User: How can a small helical binder grip a surface that mixes positively charged lysines and arginines with greasy side chains and exposed backbone? The target is the ribonuclease P protein component from Alphaproteobacteria, and the binder has 70 residues.

Target sequence: MTPPKAPQDSSAAAGNQPSAVSVCAEAAQKRPALVVLSKRSEFLAAARARRQGTKSMMVQGRQRKAGEAEGFRVGFTCSKKVGNAVARNRAKRRLREAARHVLPALGRDGWDYVLIGRAEATANRGFEDLKRDLAYAVKKIHG

Starting binder: MDEYDVYNALFDIYFEMVENEGNAEAYEIIARRLRELLRQAEDLDEEVRDDVRDWWLDIRRALEEAEEEQ

This is the structural model for those sequences.
């Protein structure tokens, strides 16, 4: 009879991490340019990964396989429900600007994010609300 | 169900609609899911309920178009 295995319980290490919220207030024009996804396959891969919806957008997040590139990448699209191309382009532009404020602090190396807008909500909500929704969704994805 | 669960469901339904574009049978299933979501969101903020209703109306219109093209 083999002796029973004793499970080794180790306490999860408690970590104090600085709040990322304080870094979101800086002007986007002083930040590095975003690395933007452009291939359909990258968008499809993110669609199969983690997601979090909010009033103004959905965010999908995918950890890339171990690879050569560092940093995060981000893609932008809108739902087809959104209507004409002008409304979709305005929504994408606002999403890109929110990403420039939020993702440098909250994005993780090796991750791809896709922000999916709704033209009316994304185009018309206050910019602070867009940033808050994006920050919430990214935190939930990593959570 | 909170508002974030509702928006997860709305976006999931949107992607299923896109994958099944023009398929009237799929649209009927989706329309039933949206009606149930509207009931589940009954106690949430008016903005959330309005969003679910707007999506439901859009799907109903798309269903009518799909049935006409049989």
């Amino acid at each position: 009879m083999t002796p029973p295995k004793a499970p080794q319980d180790s306490s999860a290490a408690a970590g104090n991490q600085p709040s990322a919220v304080s870094v979101c207030a800086e002007a986007a024009q002083k930040r590095p340019a975003l690395v933007v996804l452009s291939k359909r396959s990258e968008f499809l891969a993110a669609a199969r990964a983690r997601r979090q919806g909010t009033k103004s957008m959905m965010v999908q997040g995918r950890q890339r396989k171990a690879g050569e590139a560092e940093g995060f990448r981000v893609g932008f699209t809108c739902s087809k429900k959104v209507g004409n191309a002008v409304a979709r382009n305005r929504a994408k532009r606002r999403l890109r600007e929110a990403a420039r404020h939020v993702l440098p602090a909250l994005g993780r190396d090796g991750w791809d994010y896709v922000l999916i807008g709704r033209a009316e909500a994304t185009a018309n909500r206050g910019f602070e609300d867009l940033k808050r929704d994006l920050a919430y969704a990214v935190k939930k994805i990593h959570g | 169900m909170d508002e974030y669960d509702v928006y997860n469901a709305l976006f999931d339904i949107y992607f299923e609609m896109v994958e099944n574009e023009g398929n009237a049978e799929a649209y009927e299933i989706i329309a039933r899911r949206l009606r149930e979501l509207l009931r589940q969101a009954e106690d949430l903020d008016e903005e959330v309920r309005d969003d679910v209703r707007d999506w439901w109306l859009d799907i109903r219109r798309a269903l009518e178009e799909a049935e006409e093209e049989q």

Model: It has to cover the greasy parts while giving partners to the charged and polar groups it buries. Every structure and outcome here comes from computational prediction, with no experiment to confirm it. Each round is compared with the reference, the best design so far.

User: What is the expected outcome of V18E, W55T and I59T against the starting binder?

Model: Binding likely improves, and this becomes the reference. In the binder's first helix, V18 only rests against target K80, whereas E18 also hydrogen-bonds to its backbone, a bond binder Y14 gives up. In the third helix, W55T removes packing on target K81 and R118, and position 59 makes no lasting contact either way. The glutamate plausibly suits this lysine-rich loop, but the swaps share the credit.

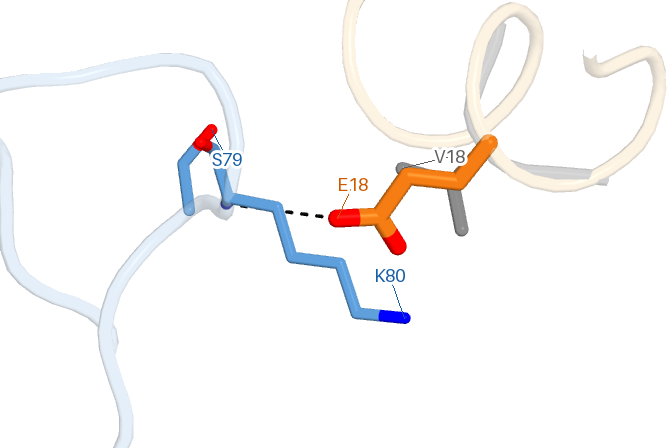
V18E is shown beside target S79 and K80, with the old side chain gray, the new one orange and target residues blue. Only one of the repeated predictions is pictured each time, with dashes for its possible hydrogen bonds; only those that persist from model to model count as bonds in the text.

User: How do D12E and Y14F change affinity?

Model: They probably lower it sharply. In the reference, binder D12 forms a salt bridge with target R51, and Y14 lies against target K81. The variant cannot be placed reliably on the target, so contacts cannot show whether the longer acid or the missing hydroxyl matters more.

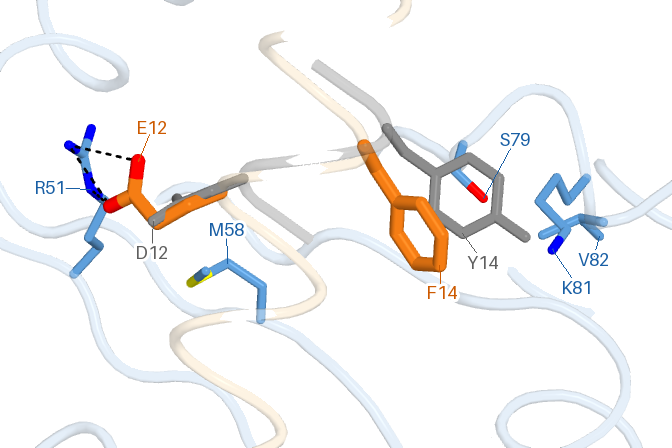
D12E and Y14F are shown with target R51, M58, S79 and K81.

User: Is the variant with Y14M and E18I a stronger binder?

Model: No, it is predicted to be weaker. It replaces the ring on target K81 and the glutamate bonded to the K80 backbone. Isoleucine's side chain cannot make that bond, though the modelled arrangement is too uncertain to confirm a cause.

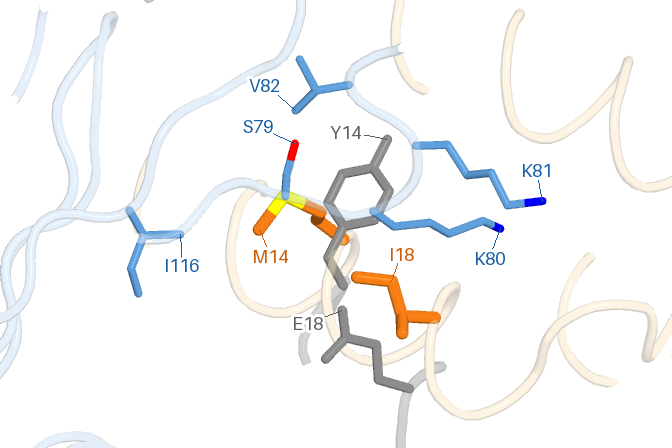
Y14M and E18I appear near target S79, K80, K81 and I116.

User: Are Y4D, M17L and E18I predicted to make a better binder?

Model: No, a worse one. Near the start of the first helix, Y4 packs against target T54 and Y136, while D4 hydrogen-bonds to Q52 and Y136 and pairs with K140. Further along, L17 loses methionine's faint contact with target K81, and I18 only grazes C78 and K80. Losing the glutamate's bond may outweigh the new polar contacts.

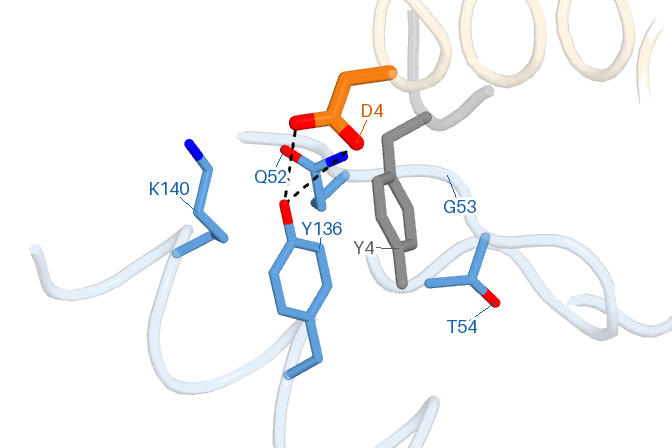
Y4D is shown among target Q52, T54, Y136 and K140.

User: Do F11W and D54Q gain or lose affinity?

Model: They bring a large predicted gain and join the reference. Binder F11 sits against target M57, M58, I116 and R118. Tryptophan keeps these, reaches G53 and hydrogen-bonds to the T54 backbone, as its ring NH allows. Binder E18 also gains a bond to target S79, and Y14 shifts from K81 to R118. Binder position 54 has no stable contact before or after, so W11 is the likelier cause, though it is not tested alone.

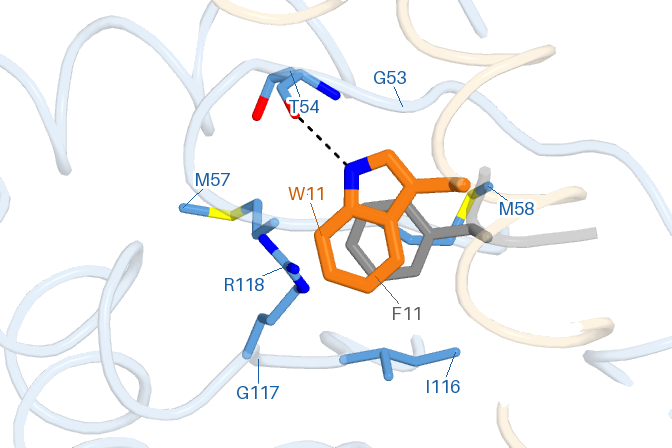
F11W appears with target G53, T54, M57, M58, I116 and R118.

User: What outcome is expected from D12F and F15A?

Model: Binding is likely impaired. F12 can lie against target R51 but cannot replace aspartate's salt bridge, and A15 no longer reaches target I116 as phenylalanine does. Either loss could explain the result.

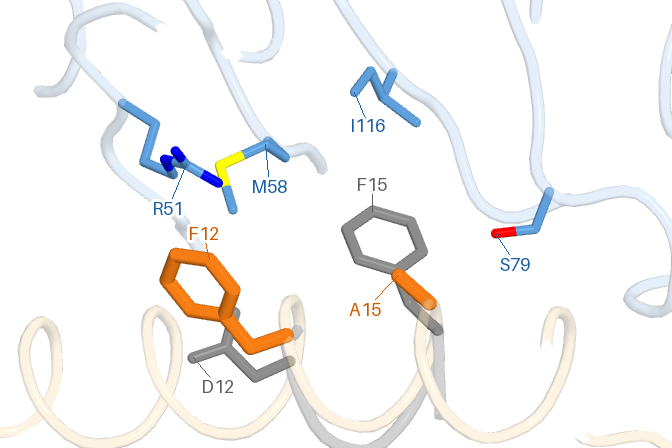
D12F and F15A are shown near target R51, M58 and I116.

User: What do W11F and E18I do to affinity?

Model: They probably reduce it greatly. No dependable bound structure emerges, but the swaps remove the groups that let binder W11 bond to target T54 and binder E18 to S79 and K80. Greasy side chains alone may be insufficient at these sites.

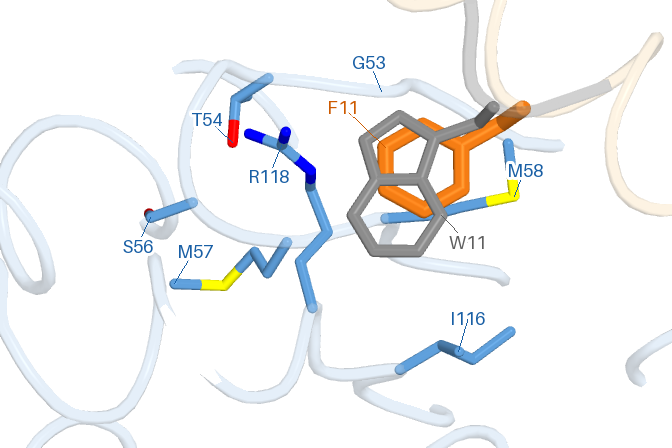
W11F is drawn beside target T54, M57, M58 and I116.

User: Does the variant with E18L and D51Y bind more strongly?

Model: No, it is expected to be much weaker. Binder E18 bonds to target S79 and K80, and binder D51, in the third helix, pairs with target K55. Removing both acids may be costly against this basic surface, but the variant's placement is too uncertain to trace new contacts.

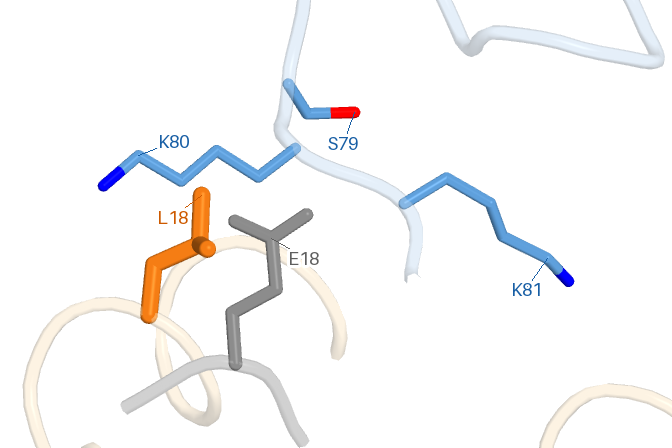
E18L is shown beside target S79, K80 and K81.

User: Is the design with D12T, F15L and E18F predicted to be better?

Model: No, far worse. T12 only brushes target R51, losing the salt bridge. L15 contacts target M58 instead of I116, and F18 merely skims K81, without glutamate's hydrogen bonds. Three contact points change together, so the blame cannot be divided.

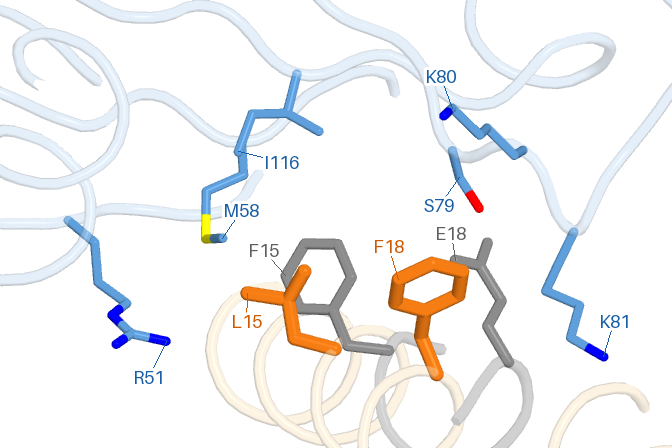
E18F and F15L appear with target M58, K80, K81 and I116.

User: Is affinity gained or lost with Y7N and Y14F?

Model: A great deal is lost in the prediction. Binder Y7 spans target G53, T54 and K55, whereas the smaller asparagine misses K55. Binder E47 also loses its salt bridge to target R125. F14 still lies against target R118, which suggests position 7 matters, without clearing Y14F.

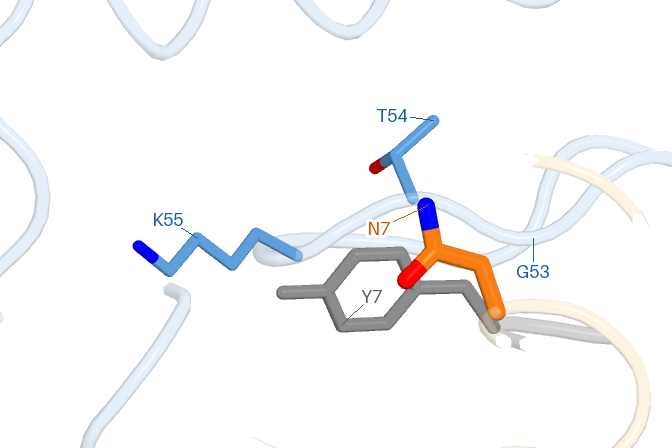
Y7N is shown against target G53, T54 and K55.

User: How are D2N and E18M expected to compare with the reference?

Model: Binding is likely to be severely impaired. Binder position 2 makes no persistent contact in either form. M18 touches target S79 and K81 but loses the hydrogen bonds to S79 and K80, so a long, flexible side chain seems a poor substitute for glutamate's polar tip.

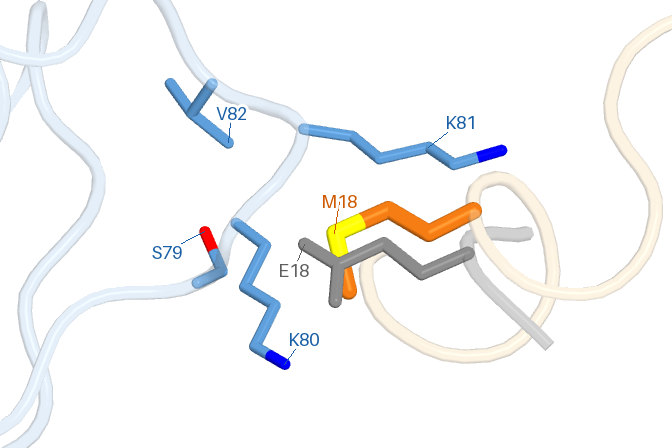
E18M appears beside target S79, K80 and K81.

User: How do Y4D, Y14M and E18I affect affinity?

Model: They probably lower it substantially. D4 replaces tyrosine's packing on target K140 with a salt bridge and bonds to Q52 and Y136. M14 keeps the contact with target R118. I18 rests on target S79 and K81 without hydrogen bonds, which again points toward position 18, though the other swaps may contribute.

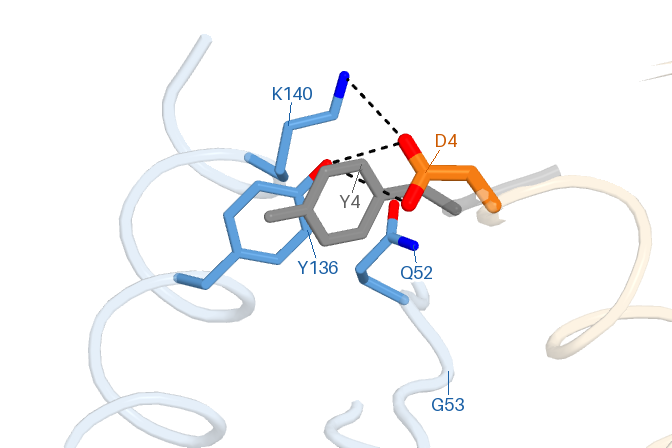
Y4D is drawn with target Q52, Y136 and K140.

User: Do Y4D and D51S give a stronger binder?

Model: Yes, it is predicted to be stronger and becomes the reference. Y4 packs on target Y136 and K140 and bonds to Q52 through backbone. D4 bonds to Q52 and Y136 and pairs with K140, this time with binder Y14 and E18 intact. Binder S51 gives up the salt bridge to target K55 and hardly contacts it. D4 offers the clearer explanation, but neither swap is isolated.

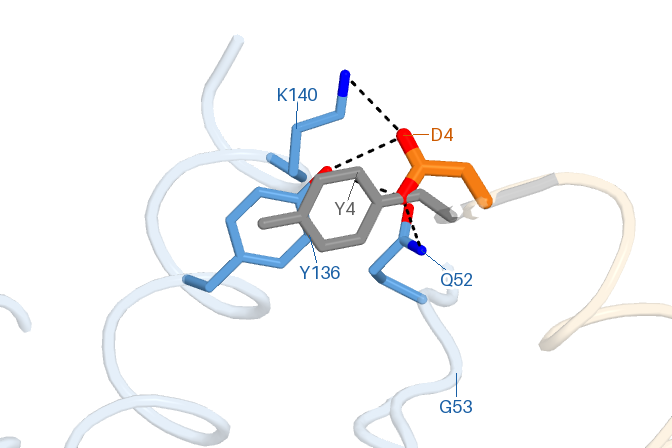
Y4D is shown near target Q52, G53, Y136 and K140.

User: Is the variant with D4Q and D12Y predicted to bind better?

Model: No, much worse. Q4 still touches target Y136 but loses both hydrogen bonds and the K140 salt bridge. Y12 lies against target R51 and M58 in place of the R51 charge pair. The added packing apparently cannot make up for two missing acids.

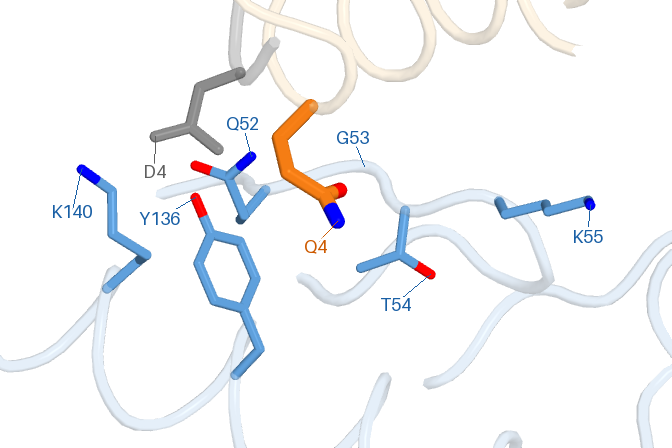
D4Q appears among target Q52, T54, Y136 and K140.

User: Do M17L, D43G and E69A gain or lose affinity?

Model: Neither, as predicted affinity stays about the same, and the reference stands. L17 drops a marginal contact with target K81. Binder positions 43, in a loop, and 69, at the end of the third helix, never engage the target steadily. Acids away from the interface appear dispensable here.

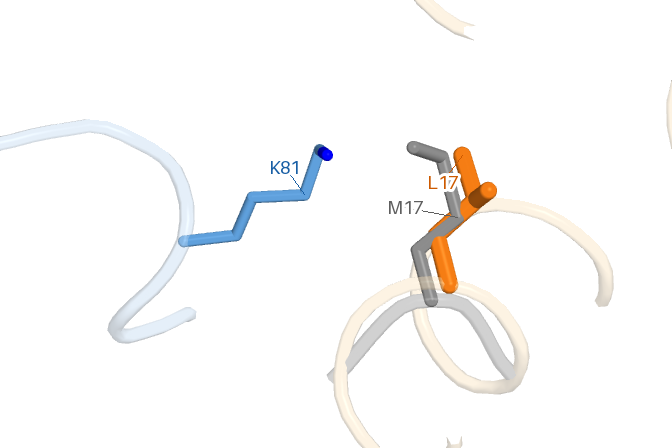
M17L is shown near target K81.

User: What is the expected outcome of A26V and E36D?

Model: Binding is likely comparable, so the swaps are not kept. Both lie in the binder's second helix and make no sustained target contact before or after, which fits the lack of effect.

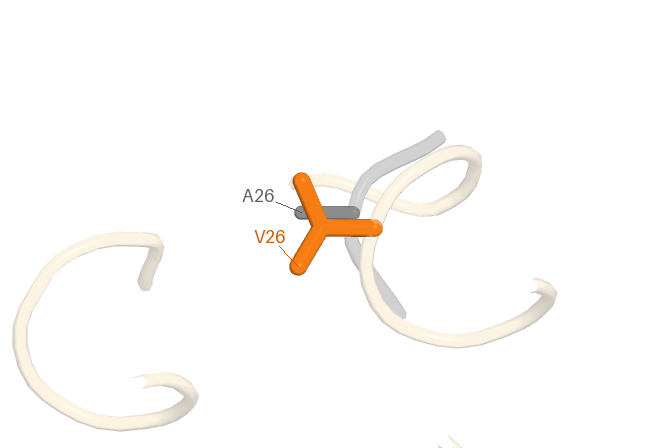
A26V is shown with no target residue close enough to draw.

User: How do Y7S and E18L change affinity?

Model: They probably cut it steeply. S7 hydrogen-bonds to the backbone of target G53 and T54 but gives up tyrosine's packing on G53 through K55. L18 touches target K81 and loses glutamate's bonds to S79 and K80. Binder E47 again parts from target R125. The new backbone bonds seem too little compensation.

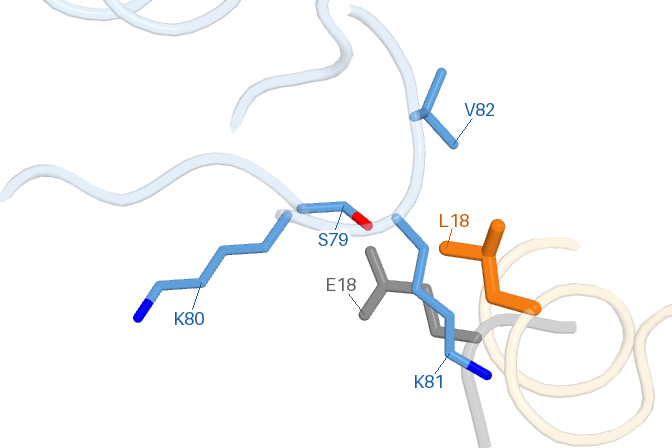
E18L is drawn with target S79, K80, K81 and V82.

User: Which design is best overall?

Model: It is the one carrying Y4D, F11W, V18E, D51S, D54Q, W55T and I59T. It is predicted to bind far better than the start, with a confidently modelled interface.

Final binder: MDEDDVYNALWDIYFEMEENEGNAEAYEIIARRLRELLRQAEDLDEEVRDSVRQTWLDTRRALEEAEEEQ

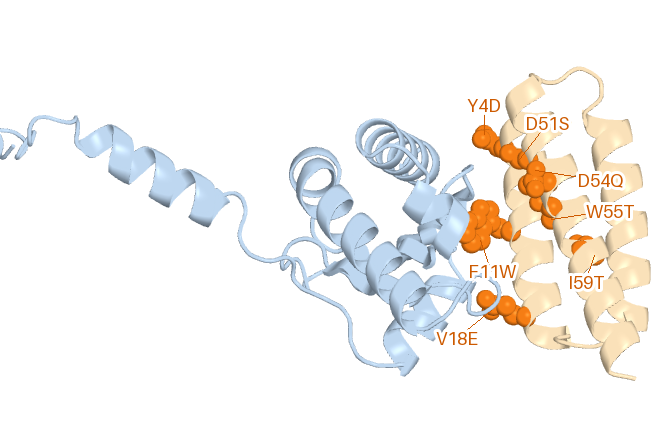
The final complex shows the target pale blue, the binder pale orange and the side chains changed from the start as orange spheres.

User: What does this target want from a binder?

Model: The predictions favor a first helix with an aromatic center and well-placed acids. Binder W11 covers target M57, M58 and I116 while bonding to the T54 backbone. Around it, binder Y7 covers target G53 through K55, Y14 meets R118, F15 meets I116, and N8 bonds to the G53 backbone.

The favored binder acids are D4 facing target Q52, Y136 and K140, D12 facing R51, and E18 facing S79 and K80. From the third helix, binder E47 pairs with target K55 and R125, and D58 with R118.

The predictions disfavor hydrophobic replacements for binder E18, smaller side chains at 7 or 15, and giving up D12 or Y14. Every variant with such a change fares worse, although each also carries other swaps, so these patterns are inferences.